The target was 50S ribosomal protein L29 from Candidatus Peregrinibacteria.

Target sequence: MTKQTSIAELRRMQIKDLLGEIRAQEHTVSKLRLGVKLRKEKDTAKYRGEKRQLARMCTVLAEKQTEELPAQKPGSTVSVSQKSAAKHAHSPSKKS

Starting nanobody, numbered sequentially along the chain: EVQLVESGGGLVQAGGSLRLSCVASGISSSDDSMAWYRQPPGNERDWVATIVFGVFIYADSVKGRFTVSRDNAKNTLYLQMNSLEPEDTATYYCWDIQDRIWGQGTLVTVSS

Backbone model:
């Protein structure tokens, strides 16, 4: 039985960490999908549950991306080379 | 270093189709995590679709009509838009999730 991370926990993750969790979850879903197709995995409810969790995680990612976008006016494109020296700089829990 | 350039926008009649491209140049560390956004004239940016580690997710308003695909050899992200409606009129941007950069945008106008 796989414990599923709650929506509240997912929303508190930084995008970098959430991406890692999504990668792991996608791998799990892919293995279960193949196992069900090949009749090795008999627990189809587990497969459906992990698929649903993956969809939740991706939805949260989209929400977090949108919230963390730089605020910009229509037609206004910010510089392309901001903070390129700080690849890990985006734990900035910064409101715009 | 990393730069994104959108192209393929233009004027199209309702019901028509259009394919947008987003070419990434430079060295990208996050070629598995990209998104499409759009900004209708005078409105906020709306999320359209995301590709993350081979998973494609779409906003409900475009599900079934828009498809994201990727050509890794060309380092290009595509957005195929079918059954276009006037409310799809917007400037479309691709977004690199890890590098947090936008392209310059490409305008799509759908006339009735």
């Amino acid at each position: 039985m796989t414990k599923q991370t709650s929506i509240a926990e997912l929303r508190r993750m930084q995008i970098k960490d959430l991406l890692g969790e999504i990668r792991a979850q996608e791998h799990t879903v892919s293995k279960l999908r193949l196992g069900v197709k090949l009749r090795k995995e008999k627990d189809t409810a587990k497969y459906r549950g992990e698929k649903r969790q993956l969809a939740r995680m991706c939805t949260v990612l989209a929400e977090k991306q949108t919230e963390e976008l730089p605020a910009q006016k229509p037609g206004s494109t910010v510089s392309v080379s901001q903070k390129s020296a700080a690849k890990h700089a985006h734990s900035p829990s910064k409101k715009s | 270093e990393v730069q994104l350039v959108e192209s393929g926008g233009g004027l199209v009649q309702a019901g028509g189709s259009l394919r947008l491209s987003c070419v990434a140049s430079g060295i990208s560390s996050s070629d598995d995590s990209m998104a499409w956004y759009r900004q209708p004239p005078g409105n906020e940016r709306d999320w359209v679709a995301t590709i993350v580690f081979g998973v494609f997710i779409y906003a409900d308003s475009v599900k079934g009509r828009f498809t994201v695909s990727r050509d890794n050899a060309k380092n290009t992200l595509y957005l195929q838009m079918n059954s276009l409606e006037p409310e799809d009129t917007a400037t479309y941007y691709c977004w690199d999730i890890q590098d947090r950069i936008w392209g310059q945008g490409t305008l799509v106008t759908v006339s009735s």

The structures and binding effects described here, however believable, were computed and never measured.

The first candidate combined V55P and I101E. The binder's Val55, in CDR2, had packed against Leu54 and Cys58 on a target helix, while Ile101 in CDR3 only grazed the target's Gln82. Predicted affinity fell sharply, and no reliable binding arrangement emerged. Proline may have distorted CDR2, or the new charge may have been unwelcome, but the two swaps could not be judged separately.

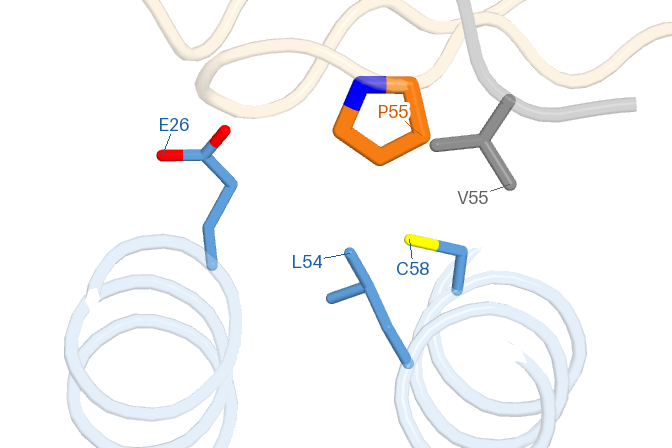
V55P near the target's Glu26, Leu54 and Cys58, with the old side chain gray, the new one orange and target residues blue. The close-ups each come from a single predicted structure, whose polar contacts are dashed; the text goes by what most predictions agree on, which may be fewer bonds.

V55L on its own lengthened the side chain resting on the target's Leu54 and Cys58. The predicted effect was neutral, and the starting design remained the running best. Leucine kept both contacts as the binder shifted, so its extra carbon apparently added little.

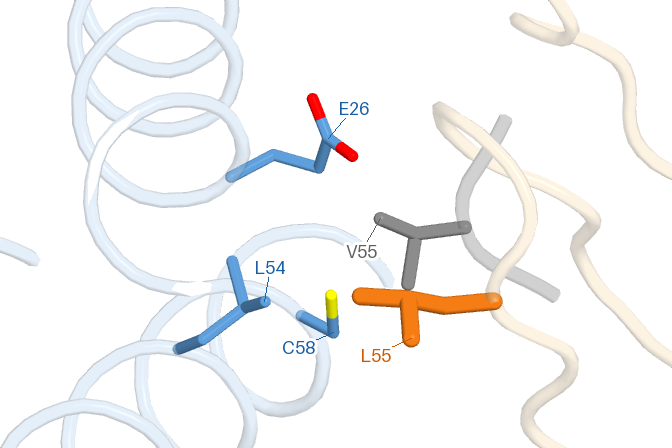
V55L beside the target's Glu26, Leu54 and Cys58.

I97T put a small polar residue in CDR3, where isoleucine had touched the target's Leu61 and Gln65. This candidate was predicted to bind about as well as the running best and was not adopted. Threonine hydrogen-bonded to Gln65, as did the binder's Ser33, but the Leu61 contact and the bond from the binder's Tyr37 to Gln65 disappeared. Gains and losses probably cancelled.

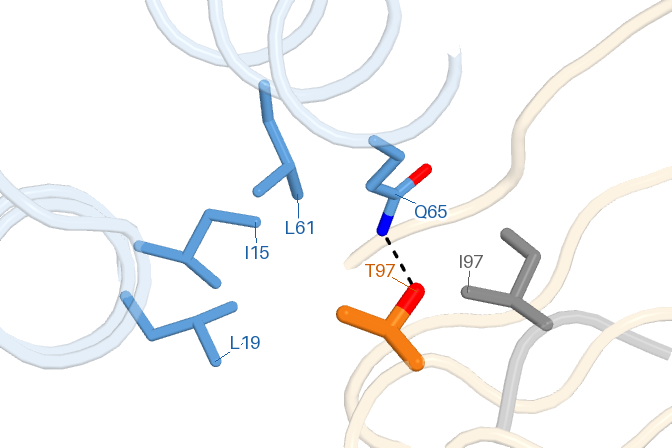
I97T among the target's Ile15, Leu19, Leu61 and Gln65.

I57Y replaced a CDR2 isoleucine that lay against the target's Cys58. Predicted affinity fell. The binder could not be placed with confidence, perhaps because a large aromatic ring did not fit so close to the helix.

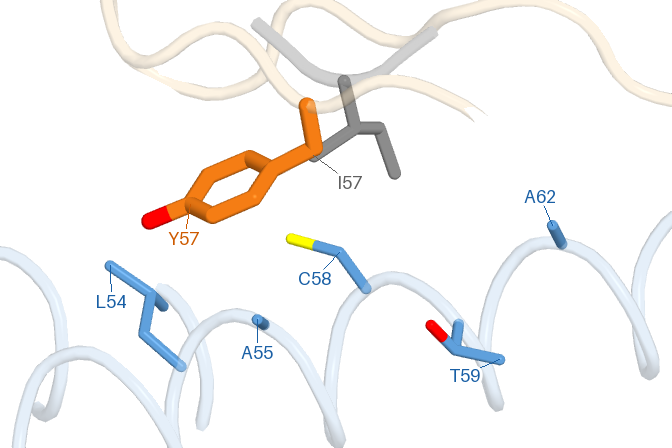
I57Y with the target's Leu54, Cys58, Thr59 and Ala62.

Q98E added a negative charge to CDR3, at a glutamine that had packed against the target's Leu19. The candidate was predicted to bind better and became the running best. Glutamate only brushed Leu19, and the binder moved: its Tyr37 traded the target's Thr66 for Pro70, its Trp95 left Leu69, and its Trp102 gained a backbone hydrogen bond to Gln72. Attraction to the target's nearby Arg23 may have helped, although no salt bridge appeared in this model.

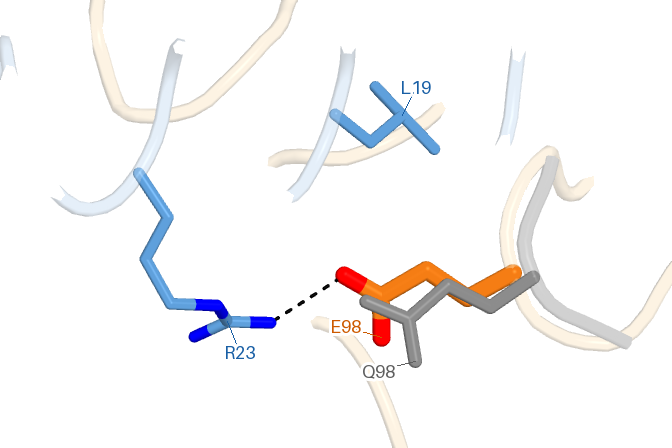
Q98E near the target's Leu19 and Arg23.

With Glu98 in place, I57L changed the branching of the side chain touching the target's Cys58. The predicted effect was negative. Leucine still reached Cys58 from a shifted position, and the contacts did not explain the decline.

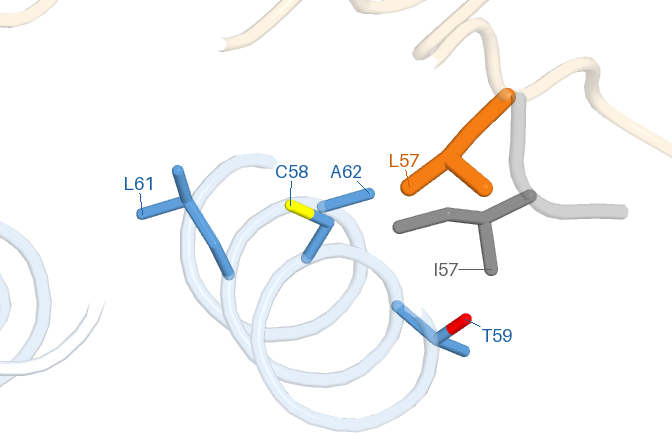
I57L alongside the target's Cys58, Thr59, Leu61 and Ala62.

R100D and I101R came together in CDR3. In the running best, Arg100 lay against Lys73 in the target's loop and shared a backbone hydrogen bond with it, while Ile101 lightly touched Gln72 and Ser76. This candidate was predicted to bind far worse, with no dependable model of the complex. Losing the long side chain at 100 could have loosened the hold on the loop, though Arg101 might also have been responsible.

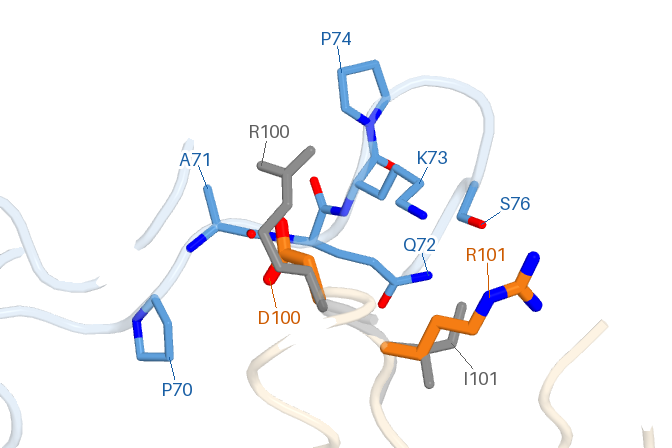
R100D and I101R with the target's Pro70 through Pro74 and Ser76.

T50I removed a CDR2 hydroxyl that hydrogen-bonded to the target's Gln65. Predicted affinity went down. Isoleucine packed against the target's Ala62 instead, and the displaced binder lost both the Tyr37 contact with Pro70 and the Trp102 bond to Gln72. Nonpolar packing seemed a poor substitute for the hydroxyl's bond.

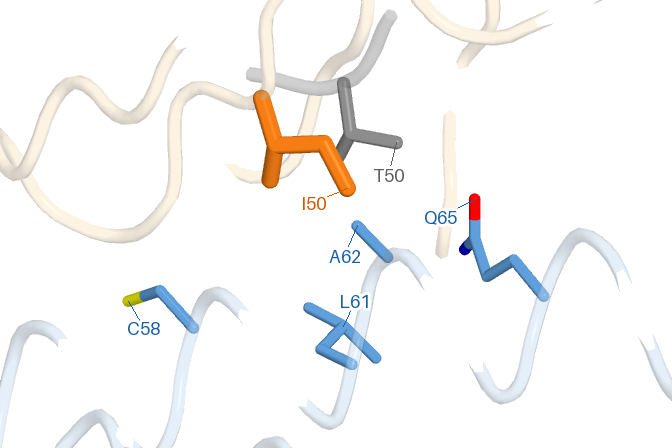
T50I facing the target's Cys58, Leu61, Ala62 and Gln65.

R100K kept the positive charge on the binder residue that packed and bonded with the target's Lys73. The predicted effect was strongly negative, and no convincing bound structure was found. Charge alone was evidently not enough. Arginine's flat guanidinium group, with its greater hydrogen-bonding capacity, may have steadied the target's loop in a way that lysine could not.

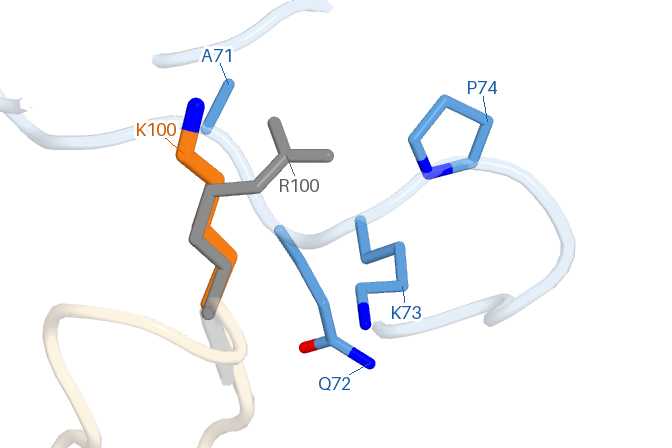
R100K next to the target's Ala71, Gln72, Lys73 and Pro74.

Another candidate paired T50E with D99L. The binder's Thr50 had bonded to the target's Gln65, and Asp99 in CDR3 had only skimmed Lys73. The pair was predicted to bind worse. The binder docked differently, with Glu50 forming a salt bridge to the target's Arg23 but sitting near the like-charged Glu26, and with Leu99 against the target's Arg33. Giving up the Gln65 bond may again have mattered, though neither swap was tested alone.

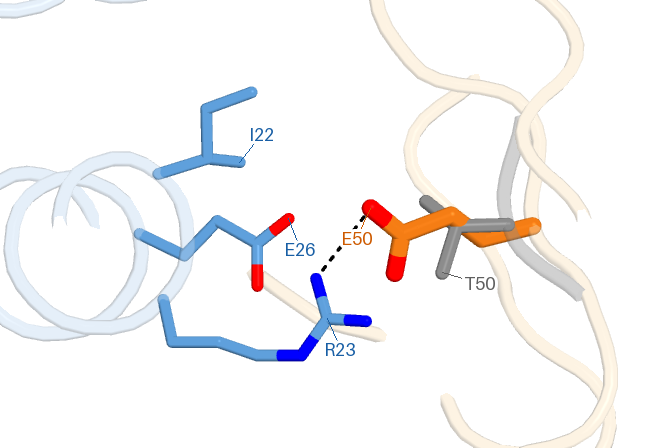
T50E near the target's Ile22, Arg23 and Glu26.

E98G and D99E altered neighboring CDR3 residues that had made only glancing contact with the target's Leu19 and Lys73, respectively. Predicted affinity dropped steeply, and the binder's placement became uncertain. Those faint contacts offered little explanation. Glycine might have made CDR3 too flexible or removed a useful charge, but a role for Glu99 could not be excluded.

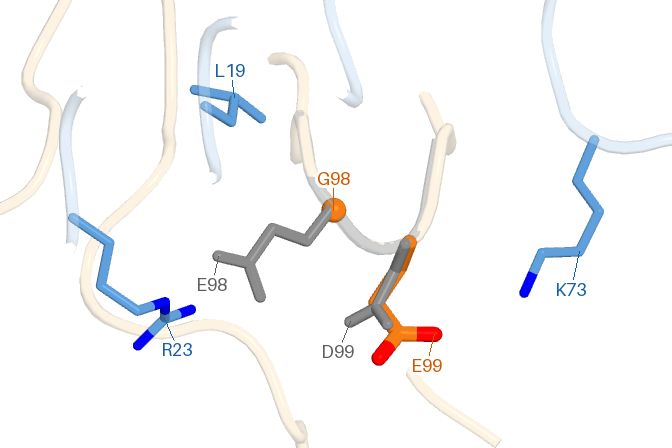
E98G and D99E with the target's Leu19, Arg23 and Lys73.

I97L reshaped a CDR3 side chain that by now rested on the target's Leu19. The predicted effect was positive, and the swap joined Q98E in the running best. After a shift of the binder, leucine touched both Leu19 and Leu61. Branching farther from the backbone probably let it span these two hydrophobic residues on the target's helices.

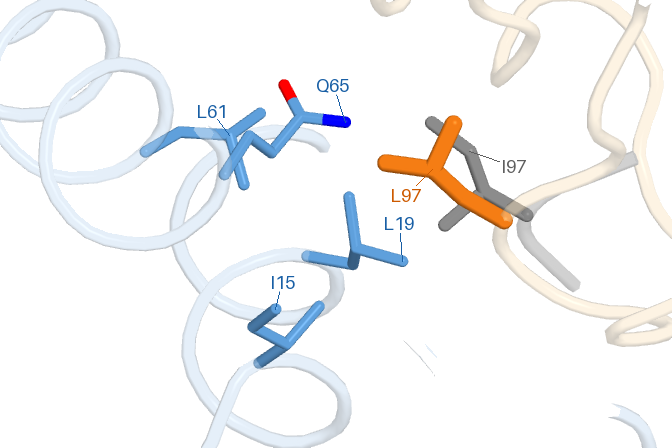
I97L among the target's Ile15, Leu19, Leu61 and Gln65.

I57V and I101N were tried together, replacing one binder isoleucine packed against the target's Cys58 and another in faint contact with Gln72. The candidate was predicted to bind much worse. Valine still touched Cys58, while asparagine found no lasting partner. The binder slid and lost hydrogen bonds from its Trp47 to Gln65 and from its Trp102 to Gln72, which may have accounted for the fall, whichever swap caused the movement.

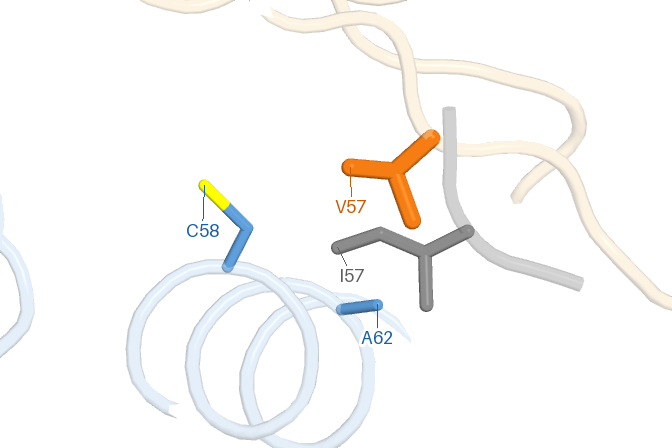
I57V beside the target's Cys58 and Ala62.

V55Q and I57L changed two CDR2 residues that both leaned on the target's Cys58. Predicted affinity rose, and both swaps entered the running best. Gln55 reached Leu54 as well as Cys58, and Leu57 added Leu61, so broader coverage of the helix was a plausible cause. Since I57L had been unfavorable earlier, its value may have depended on Gln55 or Leu97, or Gln55 may have supplied the gain.

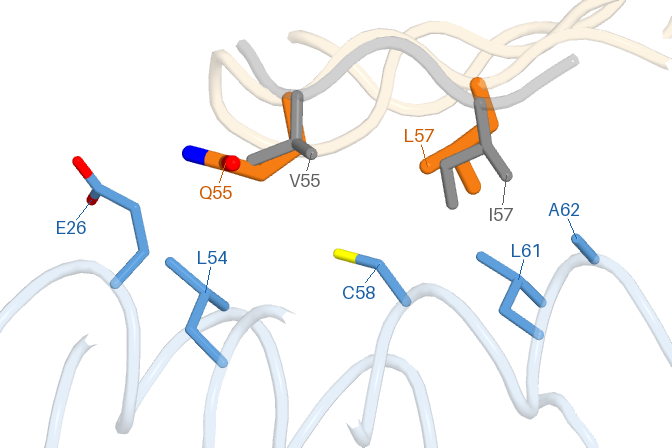
V55Q and I57L with the target's Glu26, Leu54, Cys58, Leu61 and Ala62.

S33P in CDR1 was combined with R100Y. The binder's Ser33 had no persistent partner, whereas Arg100 packed against the target's Lys73 and hydrogen-bonded to the backbone at Ala71 and Lys73. The predicted effect was negative. Pro33 picked up the target's Leu19, but Tyr100 merely brushed Lys16, Ala71 and Gln72. The binder's Phe53 also left Glu26, and its Trp102 lost the bond to Gln72. A weaker hold on the loop fitted the other Arg100 results, although proline could have contributed.

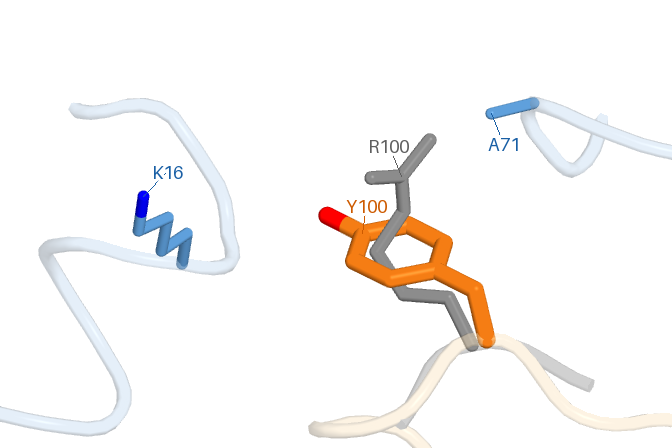
R100Y near the target's Lys16 and Ala71.

F56L trimmed a CDR2 residue that had no regular contact with the target. Predicted affinity was essentially unchanged, and the swap was not kept. Leucine found no partner either, suggesting that this side chain lay outside the interface.

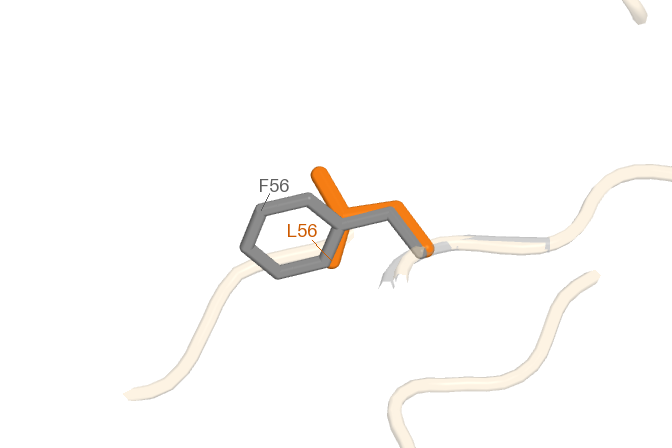
F56L, with no target residue near enough to be drawn.

The best design overall carried V55Q, I57L, I97L and Q98E. It was predicted to bind far better than the starting nanobody, and its interface was modelled with confidence.

Final sequence: EVQLVESGGGLVQAGGSLRLSCVASGISSSDDSMAWYRQPPGNERDWVATIVFGQFLYADSVKGRFTVSRDNAKNTLYLQMNSLEPEDTATYYCWDLEDRIWGQGTLVTVSS

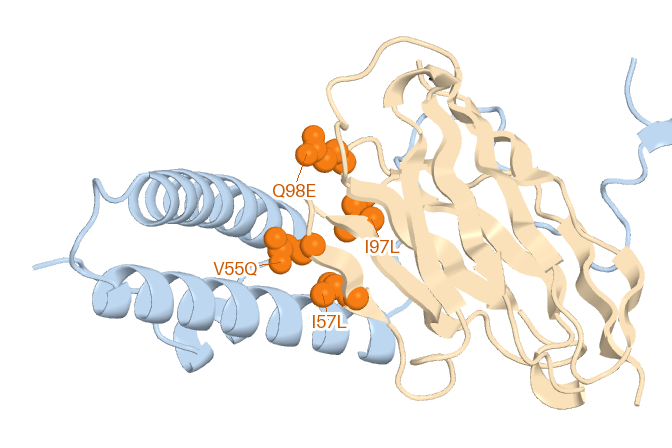
The final complex, with the target pale blue, the binder pale orange and the side chains that differ from the start as orange spheres.

The predictions favored a binder that covered the target's helices with moderately sized side chains: Leu97 across Leu19 and Leu61, Val52 on Leu61, and Gln55 with Leu57 along Leu54, Cys58 and Leu61. The binder's aromatic Phe53 covered Ile22, Arg23 and Glu26, and its acidic Glu98 ultimately formed a salt bridge with Arg23. The target's Gln65 was served by hydrogen bonds from the binder's Tyr37, Trp47 and Thr50. The target's loop from Leu69 to Lys73 was held by aromatic packing from Tyr37, Trp95 and Trp102, by Arg45 against Leu69, and by Arg100 bonding to its backbone.

The predictions argued against replacing the binder's Arg100, even with lysine, against losing the hydroxyl at 50, and against tyrosine at 57. Proline at 55, glycine at 98 and polar or charged residues at 101 also warranted caution, although each was seen only alongside another swap.